# Side-chain substitutions in a minibinder against CutA

The target was the divalent-cation tolerance protein CutA from Thermococcus sp.

Target sequence: MEMILVYTTFPDMETARRIVGELVKKRIIACANLREHDALYIENGDVVEREEIGALIKTEVGKWKELKEEIRRMHPYKTPLLMRIDVDRVNHEYIEWMEKVLG

Starting binder sequence: MRAEFEDMEDSSFENMEIALDLLAEVIDQLLASPDKAGDEKYTVKISKTKDFIILRVFDENGKQVMRRRARLAN

Predicted starting complex, target first:
């Protein structure tokens, strides 16, 4: 198994829990860490600050294509961030857990 | 981006979760920077000291551009 991390954001916790929950139920991802954070961006020429939910998704490389497809289907943003992070080595205990969950 | 875990093979599940939480925080900070060059080949190295998880970010030239830490669960 080759573990990858995938980072995305959601507009609120309710949306994050719903989408992440569905991905877990489908065994597309092992889990995701959800964190509130402030996002700053330009909207109509002004800097806007908004609270968002960051999701650090844990899965394996074989799920990447399906994860992209499901995020495109379910995500409320037109162009959501979906950043893949390749990882080197992770402790064996964590990988064994992931294999059971994704299996 | 790459994440490399150094000397973490014997880490507990809890300490690995602490490391991943710290990584998520660092990703938020990197993405918030207006200085995002088109070159996104950061390498993140995560390691453990006596009391801390240490996270260091290197650009493609090997220059350290960020460092963060979180306390270990004892």
């Amino acid at each position: 198994m080759e573990m990858i991390l995938v980072y995305t954001t959601f507009p609120d916790m309710e949306t994050a829990r719903r989408i992440v929950g569905e991905l877990v139920k489908k065994r597309i991802i092992a889990c995701a860490n959800l964190r509130e954070h402030d996002a700053l961006y330009i909207e109509n020429g002004d800097v806007v600050e908004r609270e968002e939910i960051g999701a650090l998704i844990k899965t394996e490389v074989g799920k990447w294509k399906e994860l992209k497809e499901e995020i495109r289907r379910m995500h409320p943003y037109k162009t959501p961030l979906l950043m893949r992070i390749d990882v080197d080595r992770v402790n064996h205990e964590y990988i064994e857990w992931m294999e059971k969950v994704l299996g | 981006m790459r994440a490399e875990f150094e000397d973490m093979e014997d880490s507990s599940f809890e300490n690995m979760e602490i490391a991943l939480d710290l990584l998520a925080e660092v990703i938020d900070q990197l993405l918030a920077s207006p200085d995002k060059a088109g070159d996104e080949k950061y390498t993140v190295k995560i390691s453990k000291t006596k009391d801390f998880i240490i996270l260091r970010v290197f650009d493609e030239n090997g220059k350290q551009v960020m460092r963060r830490r979180a306390r270990l669960a004892n």

All structures and binding effects described here were computed, not measured.

## Aspartate 21 to histidine

Given aspartate 21 to histidine, the variant was expected to equal the current lead, the starting binder, in binding the target. Asp21, in the binder's first helix, had hydrogen-bonded to target Asn33, whereas histidine only grazed Asn33 and Arg35. That hydrogen bond was apparently worth little, and the lead stayed.

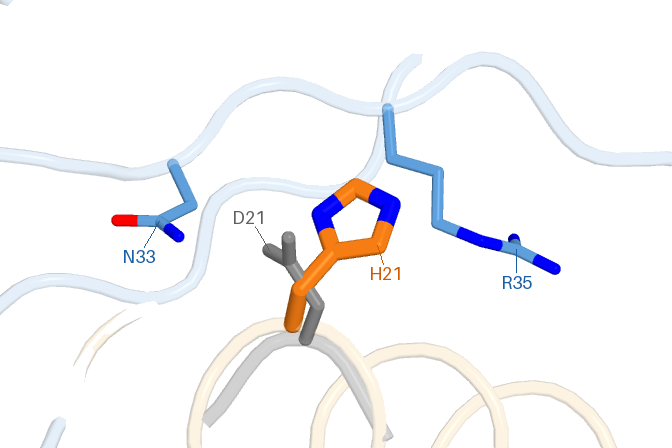
Aspartate 21 to histidine beside target Asn33 and Arg35, with the old side chain gray, the new one orange and target residues blue. Only one of the repeated predictions is pictured each time, with dashes for its possible hydrogen bonds; a bond that most other predictions lack is treated as absent in the text.

## Methionine 16 to phenylalanine

The methionine 16 to phenylalanine variant was predicted to bind about as strongly as the current lead. In the same helix, Met16 had rested against target Val90, Asn91 and Tyr94. The ring kept those neighbors and reached target Met3 too, so there seemed to be room for either hydrophobic side chain. Methionine was retained.

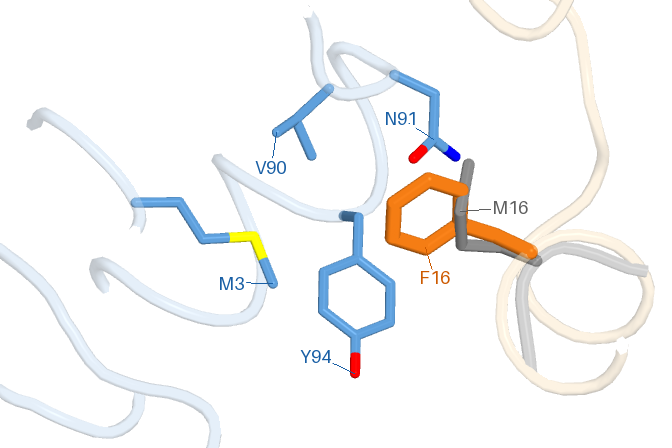
Methionine 16 to phenylalanine with target Met3, Val90, Asn91 and Tyr94.

## Alanine 3 to serine and phenylalanine 13 to leucine

By the model's reckoning, alanine 3 to serine with phenylalanine 13 to leucine made a weaker binder than the current lead. Ala3, in the binder's first strand, had formed backbone hydrogen bonds with target Asp86 and Asp88, while helical Phe13 lay against target Tyr94 and Trp97. The variant could not be placed reliably, leaving the cause unclear, and both substitutions were dropped.

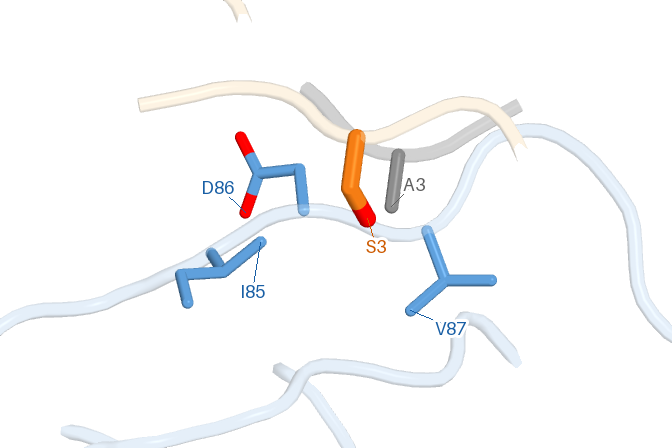
Alanine 3 to serine near target Ile85, Asp86 and Val87.

## Isoleucine 27 to tryptophan and aspartate 28 to isoleucine

With isoleucine 27 to tryptophan and aspartate 28 to isoleucine, predicted binding fell short of the current lead. On the binder helix, Ile27 had nestled against target Tyr7, Met83 and Ile85, and Asp28 had hydrogen-bonded to Tyr7 and touched His37. No trustworthy pose emerged. Tryptophan may have been too bulky, and isoleucine has no side-chain group for hydrogen bonding, but the effects could not be separated. Neither was kept.

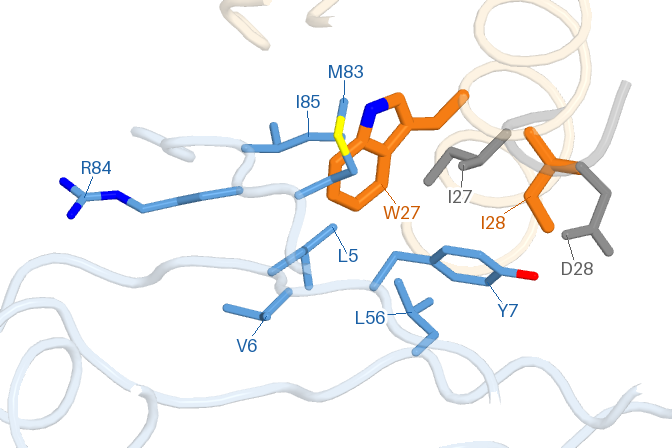
Isoleucine 27 to tryptophan and aspartate 28 to isoleucine among target residues including Tyr7, Leu56, Met83 and Ile85.

## Phenylalanine 13 to aspartate and aspartate 21 to glutamine

The design combining phenylalanine 13 to aspartate and aspartate 21 to glutamine seemed, in the model, to bind about as strongly as the current lead. Asp13 gave up the aromatic contact with target Tyr94 and Trp97 and sat near the like charge of Glu93. Gln21 merely brushed target Arg35, while binder Glu17 took over hydrogen bonding to Asn33. These contacts do not readily explain a tie, but Phe13 appeared less essential than it looked. The lead was unchanged.

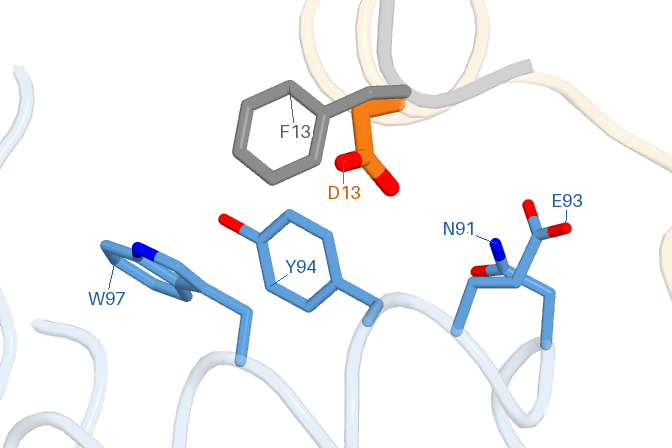
Phenylalanine 13 to aspartate with target Asn91, Glu93, Tyr94 and Trp97.

## Alanine 24 to histidine

By the model's reckoning, alanine 24 to histidine gave a far stronger binder than the current lead. Ala24, midway along the helix, had reached only target Leu56. Histidine also met Tyr7, Asn33, Leu34, Arg35 and Ala55, and hydrogen-bonded to the backbone of Gly54. It probably filled a vacant hollow on the target's sheet while satisfying a polar backbone group.

Elsewhere, binder Glu25 gained a salt bridge with target Arg35, and binder Ala32 a backbone hydrogen bond with target Leu40. This design became the lead.

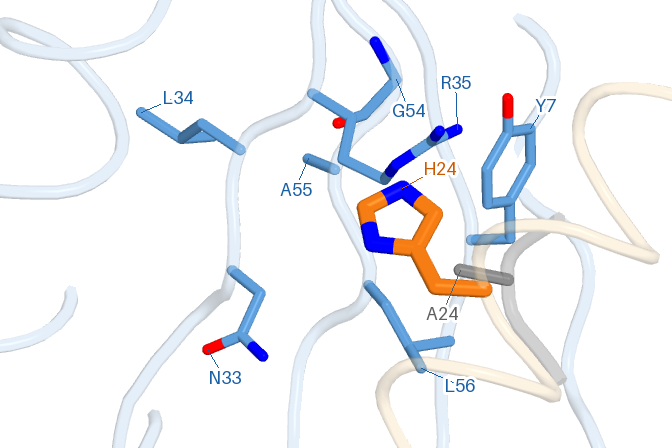
Alanine 24 to histidine with target Tyr7, Asn33, Leu34, Arg35, Gly54, Ala55 and Leu56.

## Arginine 2 to leucine

Given arginine 2 to leucine, the variant was expected to bind less well than the current lead. In the lead, Arg2 on the binder's strand formed a salt bridge with target Asp88. Leucine instead leaned on Asp86, offering a hydrocarbon to an acidic stretch. Losing the charge pairing was the likely cost, and arginine stayed.

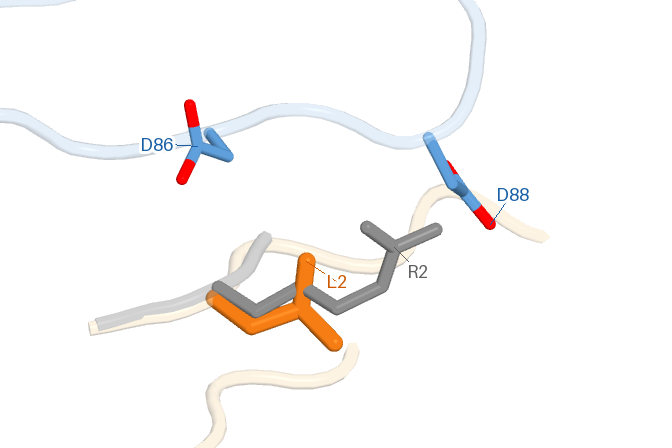
Arginine 2 to leucine beside target Asp86 and Asp88.

## Phenylalanine 13 to tyrosine and aspartate 28 to tyrosine

The variant carrying phenylalanine 13 to tyrosine and aspartate 28 to tyrosine was predicted to bind less strongly than the current lead. Phe13 had contacted target Glu93, Tyr94 and Trp97, of which Tyr13 kept only Tyr94. Asp28 had hydrogen-bonded to target Tyr7 and His37 and formed a salt bridge with Arg35. Tyr28 traded those bonds for one to the target's Asp38 backbone, still resting on His37.

Because position 13 had tolerated aspartate earlier, the lost carboxylate at 28 was the likelier cause, though it was not isolated. The pair was discarded.

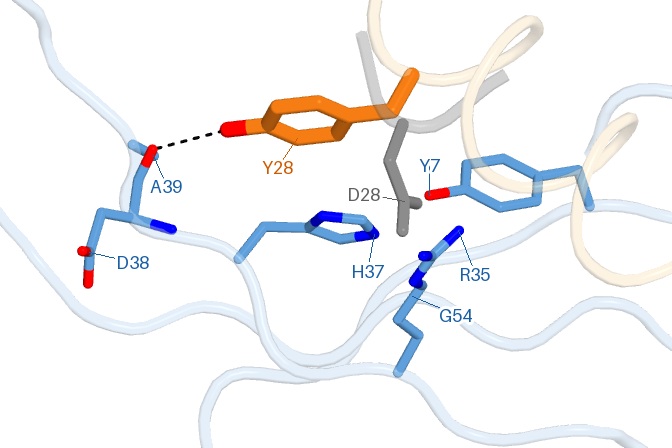
Aspartate 28 to tyrosine near target Tyr7, Arg35, His37 and Asp38.

## Glutamate 17 to serine and alanine 32 to arginine

The model rated glutamate 17 to serine with alanine 32 to arginine a weaker binder than the current lead. Glu17 had reached from the helix to lie against and hydrogen-bond with target Tyr94, which the short serine scarcely met. Arg32, farther along the helix, preserved alanine's backbone bond to target Leu40. The contacts pointed toward position 17 without proving it, and neither substitution was adopted.

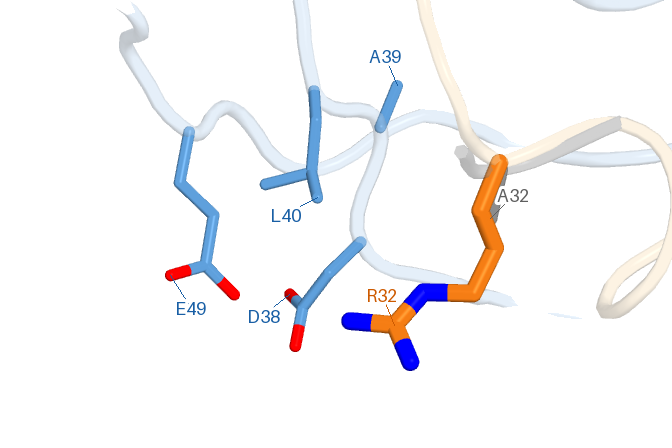
Alanine 32 to arginine near target Asp38, Ala39, Leu40 and Glu49.

## Histidine 24 to tyrosine

Given histidine 24 to tyrosine, the variant was expected to fall far short of the current lead in binding. Tyrosine occupied much the same site, kept the hydrogen bond to the target's Gly54 backbone and added one to the Arg35 backbone. However, it lost touch with Leu34 and Ala55, and the bonds from binder Asp28 to target Arg35 and binder Ala32 to target Leu40 disappeared. The longer side chain may have nudged the helix out of position. Histidine remained.

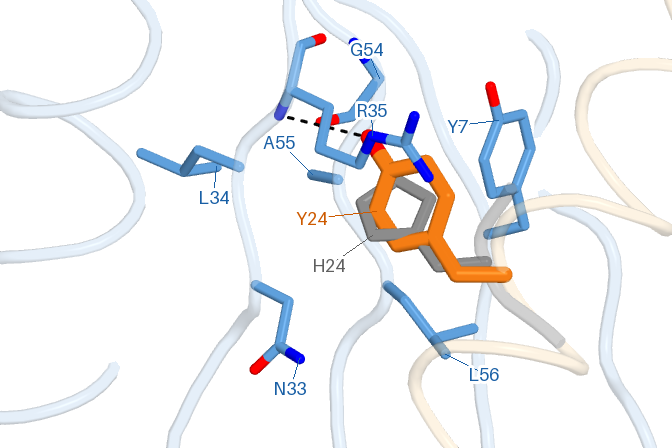
Histidine 24 to tyrosine with target Tyr7, Asn33, Leu34, Arg35, Gly54, Ala55 and Leu56.

## Glutamate 9 to lysine and glutamate 17 to aspartate

In the model, glutamate 9 to lysine plus glutamate 17 to aspartate bound far less strongly than the current lead. Glu9, in a binder loop, had skimmed target Arg89, Asn91 and His92, while lysine skimmed only Asn91. Asp17 no longer rested against target Tyr94 but kept the hydrogen bond and formed a salt bridge with Lys58. Binder Pro34 shifted from target Leu40 to Glu52 and Tyr77.

A positive charge near target Arg89 may have hurt, but the contacts do not explain so large a drop. Both glutamates stayed.

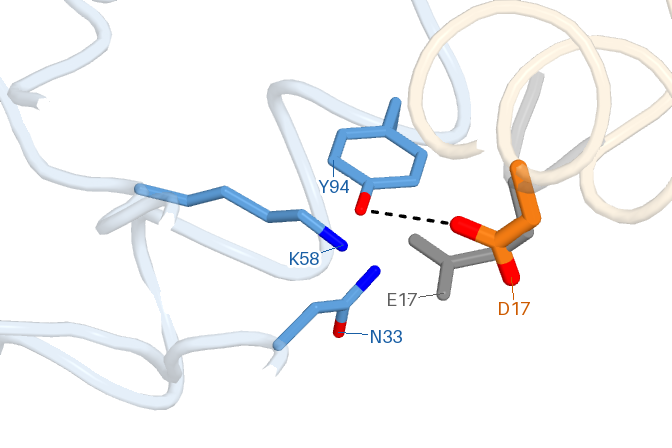
Glutamate 17 to aspartate with target Asn33, Lys58 and Tyr94.

## Methionine 8 to histidine and glutamate 17 to phenylalanine

By the model's reckoning, methionine 8 to histidine with glutamate 17 to phenylalanine was a much weaker binder than the current lead. The binder's loop residue Met8 had made only glancing contact with target Asn91, whereas Glu17 hydrogen-bonded to Tyr94, a bond phenylalanine's ring cannot make. With no dependable placement for the variant, that explanation remained tentative. The lead stood.

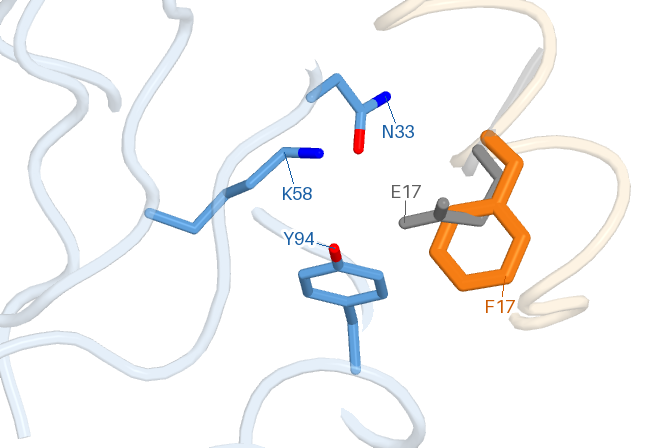
Glutamate 17 to phenylalanine near target Asn33, Lys58 and Tyr94, with the variant overlaid on the earlier design's pose.

## Arginine 2 to alanine and alanine 32 to proline

With arginine 2 to alanine and alanine 32 to proline, binding was expected to trail the current lead. Ala2 lost the salt bridge to target Asp88 and only grazed Ile85 and Asp86. Pro32 lost the backbone bond to target Leu40, plausibly because proline lacks an amide hydrogen and distorts helices. Binder Pro34 also left Leu40, although binder Leu31 gained contact with target Met83. Either substitution could have been responsible, and neither was kept.

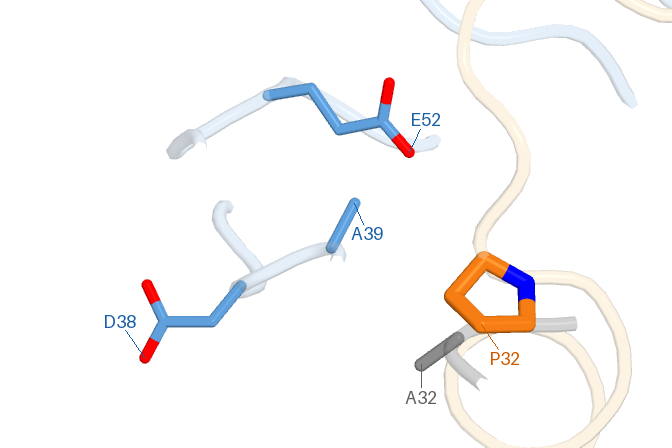
Alanine 32 to proline near target Asp38, Ala39 and Glu52.

## Serine 11 to alanine and aspartate 28 to glutamate

The variant with serine 11 to alanine and aspartate 28 to glutamate was predicted to bind more strongly than the current lead. Loop residue 11 kept its backbone hydrogen bond to target Asn91. Glu28 preserved aspartate's hydrogen bonds to target Tyr7 and His37 and its salt bridge with Arg35. Binder Ile27 regained contact with target Ile85, while Phe13, Met16 and His24 stopped resting against target Glu93, Val90 and Asn33, respectively.

Glutamate's longer reach may have let the helix settle better, but the contacts did not single out either substitution. Both were carried into the new lead.

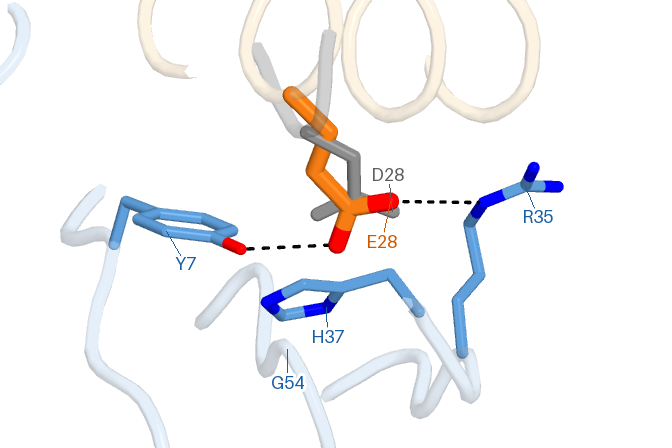
Aspartate 28 to glutamate with target Tyr7, Arg35, His37 and Gly54.

## Asparagine 15 to aspartate and glutamate 25 to valine

The model made asparagine 15 to aspartate with glutamate 25 to valine a stronger binder than the current lead. Helix position 15 had no persistent target contact before or after. Glu25 was only brushing target Arg35 in the lead, whereas valine sat against it, perhaps along arginine's nonpolar stem. Binder Glu4 also gained contact with target Arg89. Asp15 could have helped indirectly, so credit stayed with the pair, and this design became the lead.

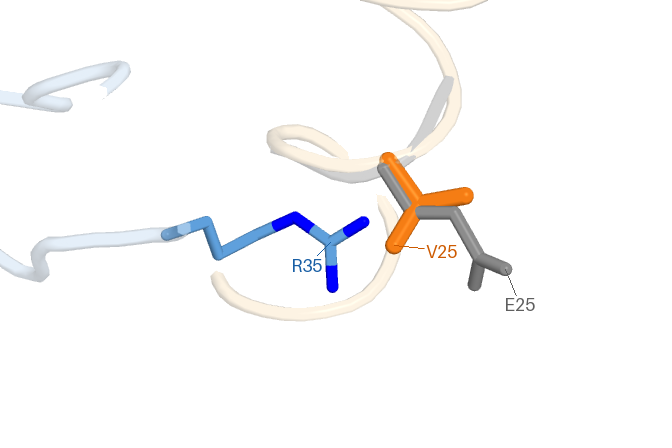
Glutamate 25 to valine beside target Arg35.

## Alanine 3 to valine and histidine 24 to alanine

Given alanine 3 to valine and histidine 24 to alanine, the variant was expected to fall short of the current lead in binding. Val3 kept the backbone bonds to target Asp86 and Asp88 and added contact with Ile85. Ala24 retained only Leu56, giving up target Tyr7, Arg35, Ala55 and the Gly54 hydrogen bond. Links from binder Met1, Ile27 and Glu28 to target Asp86, Ile85 and Tyr7 were also lost. Emptying the histidine site probably mattered most, given the earlier single substitution there. The lead was retained.

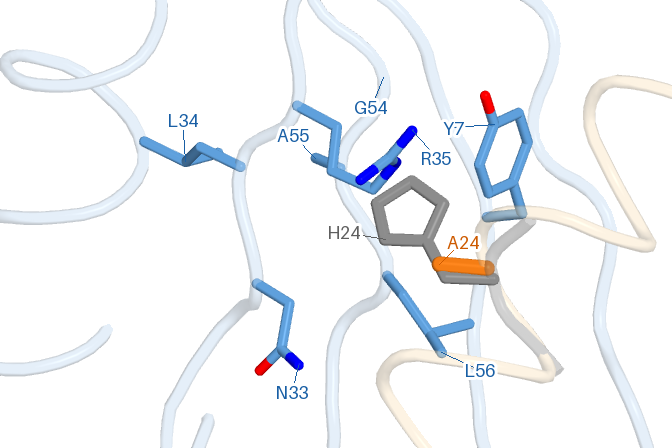
Histidine 24 to alanine with target Tyr7, Asn33, Leu34, Arg35, Gly54, Ala55 and Leu56.

## Alanine 3 to glutamate and glutamate 9 to phenylalanine

The alanine 3 to glutamate and glutamate 9 to phenylalanine variant was predicted to bind far less strongly than the current lead. Glu3 lost the backbone pairing with target Asp86 and Asp88, only skimming Ile85 and Asp86, and binder Met1 and Phe5 lost their backbone bonds too. Phe9 gave up the salt bridge Glu9 made with target Arg89 in this lead, and found no lasting replacement. Repulsion from the acidic strand, the missing salt bridge or both may have loosened this end of the binder. Neither was adopted.

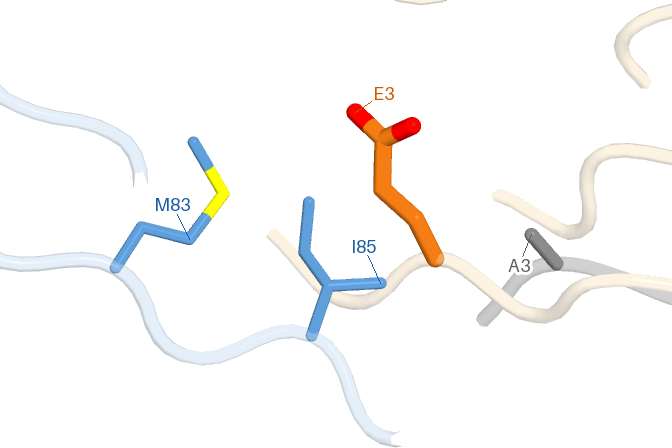
Alanine 3 to glutamate near target Met83 and Ile85, with the old binder overlaid on the new pose.

## The best design and what CutA wants

The best design carried serine 11 to alanine, asparagine 15 to aspartate, alanine 24 to histidine, glutamate 25 to valine and aspartate 28 to glutamate. It was predicted to bind far better than the starting binder, with a confidently modelled interface.

Final binder sequence: MRAEFEDMEDASFEDMEIALDLLHVVIEQLLASPDKAGDEKYTVKISKTKDFIILRVFDENGKQVMRRRARLAN

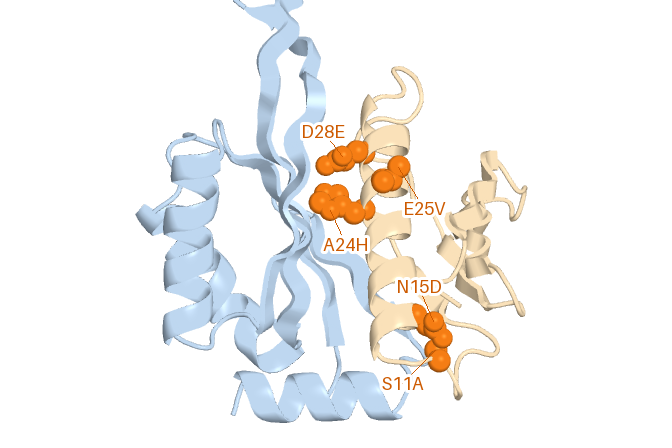
The whole final complex, with the target pale blue, the binder pale orange and side chains that differ from the start shown as orange spheres.

Above all, the predictions favored histidine at binder position 24, lying among target Tyr7, Arg35, Ala55 and Leu56 and bonding to the Gly54 backbone. Alanine seemed too small there and tyrosine too large. Nearby, they favored a carboxylate at 28 for target Tyr7, Arg35 and His37, with Glu28 and Val25 each arriving in an improved pair. Hydrophobic Ile27 covered target Tyr7, Met83 and Ile85, and glutamate at 17 served target Lys58 and Tyr94.

The other anchor was backbone pairing of binder residues 1, 3 and 5 with target Asp86 and Asp88. Here the predictions favored Ala3, Glu9 opposite target Arg89, and Arg2, although its salt bridge was not evident in the final model. Binder positions 16 and 21 were more forgiving, and evidence at 13 was mixed.

The predictions argued against removing the charge at 2 or resizing the ring at 24. Less certainly, because these substitutions came in pairs, they disfavored replacing Ala3, Glu9 or Glu17, a bulky ring at 27, an uncharged side chain at 28 and proline at 32.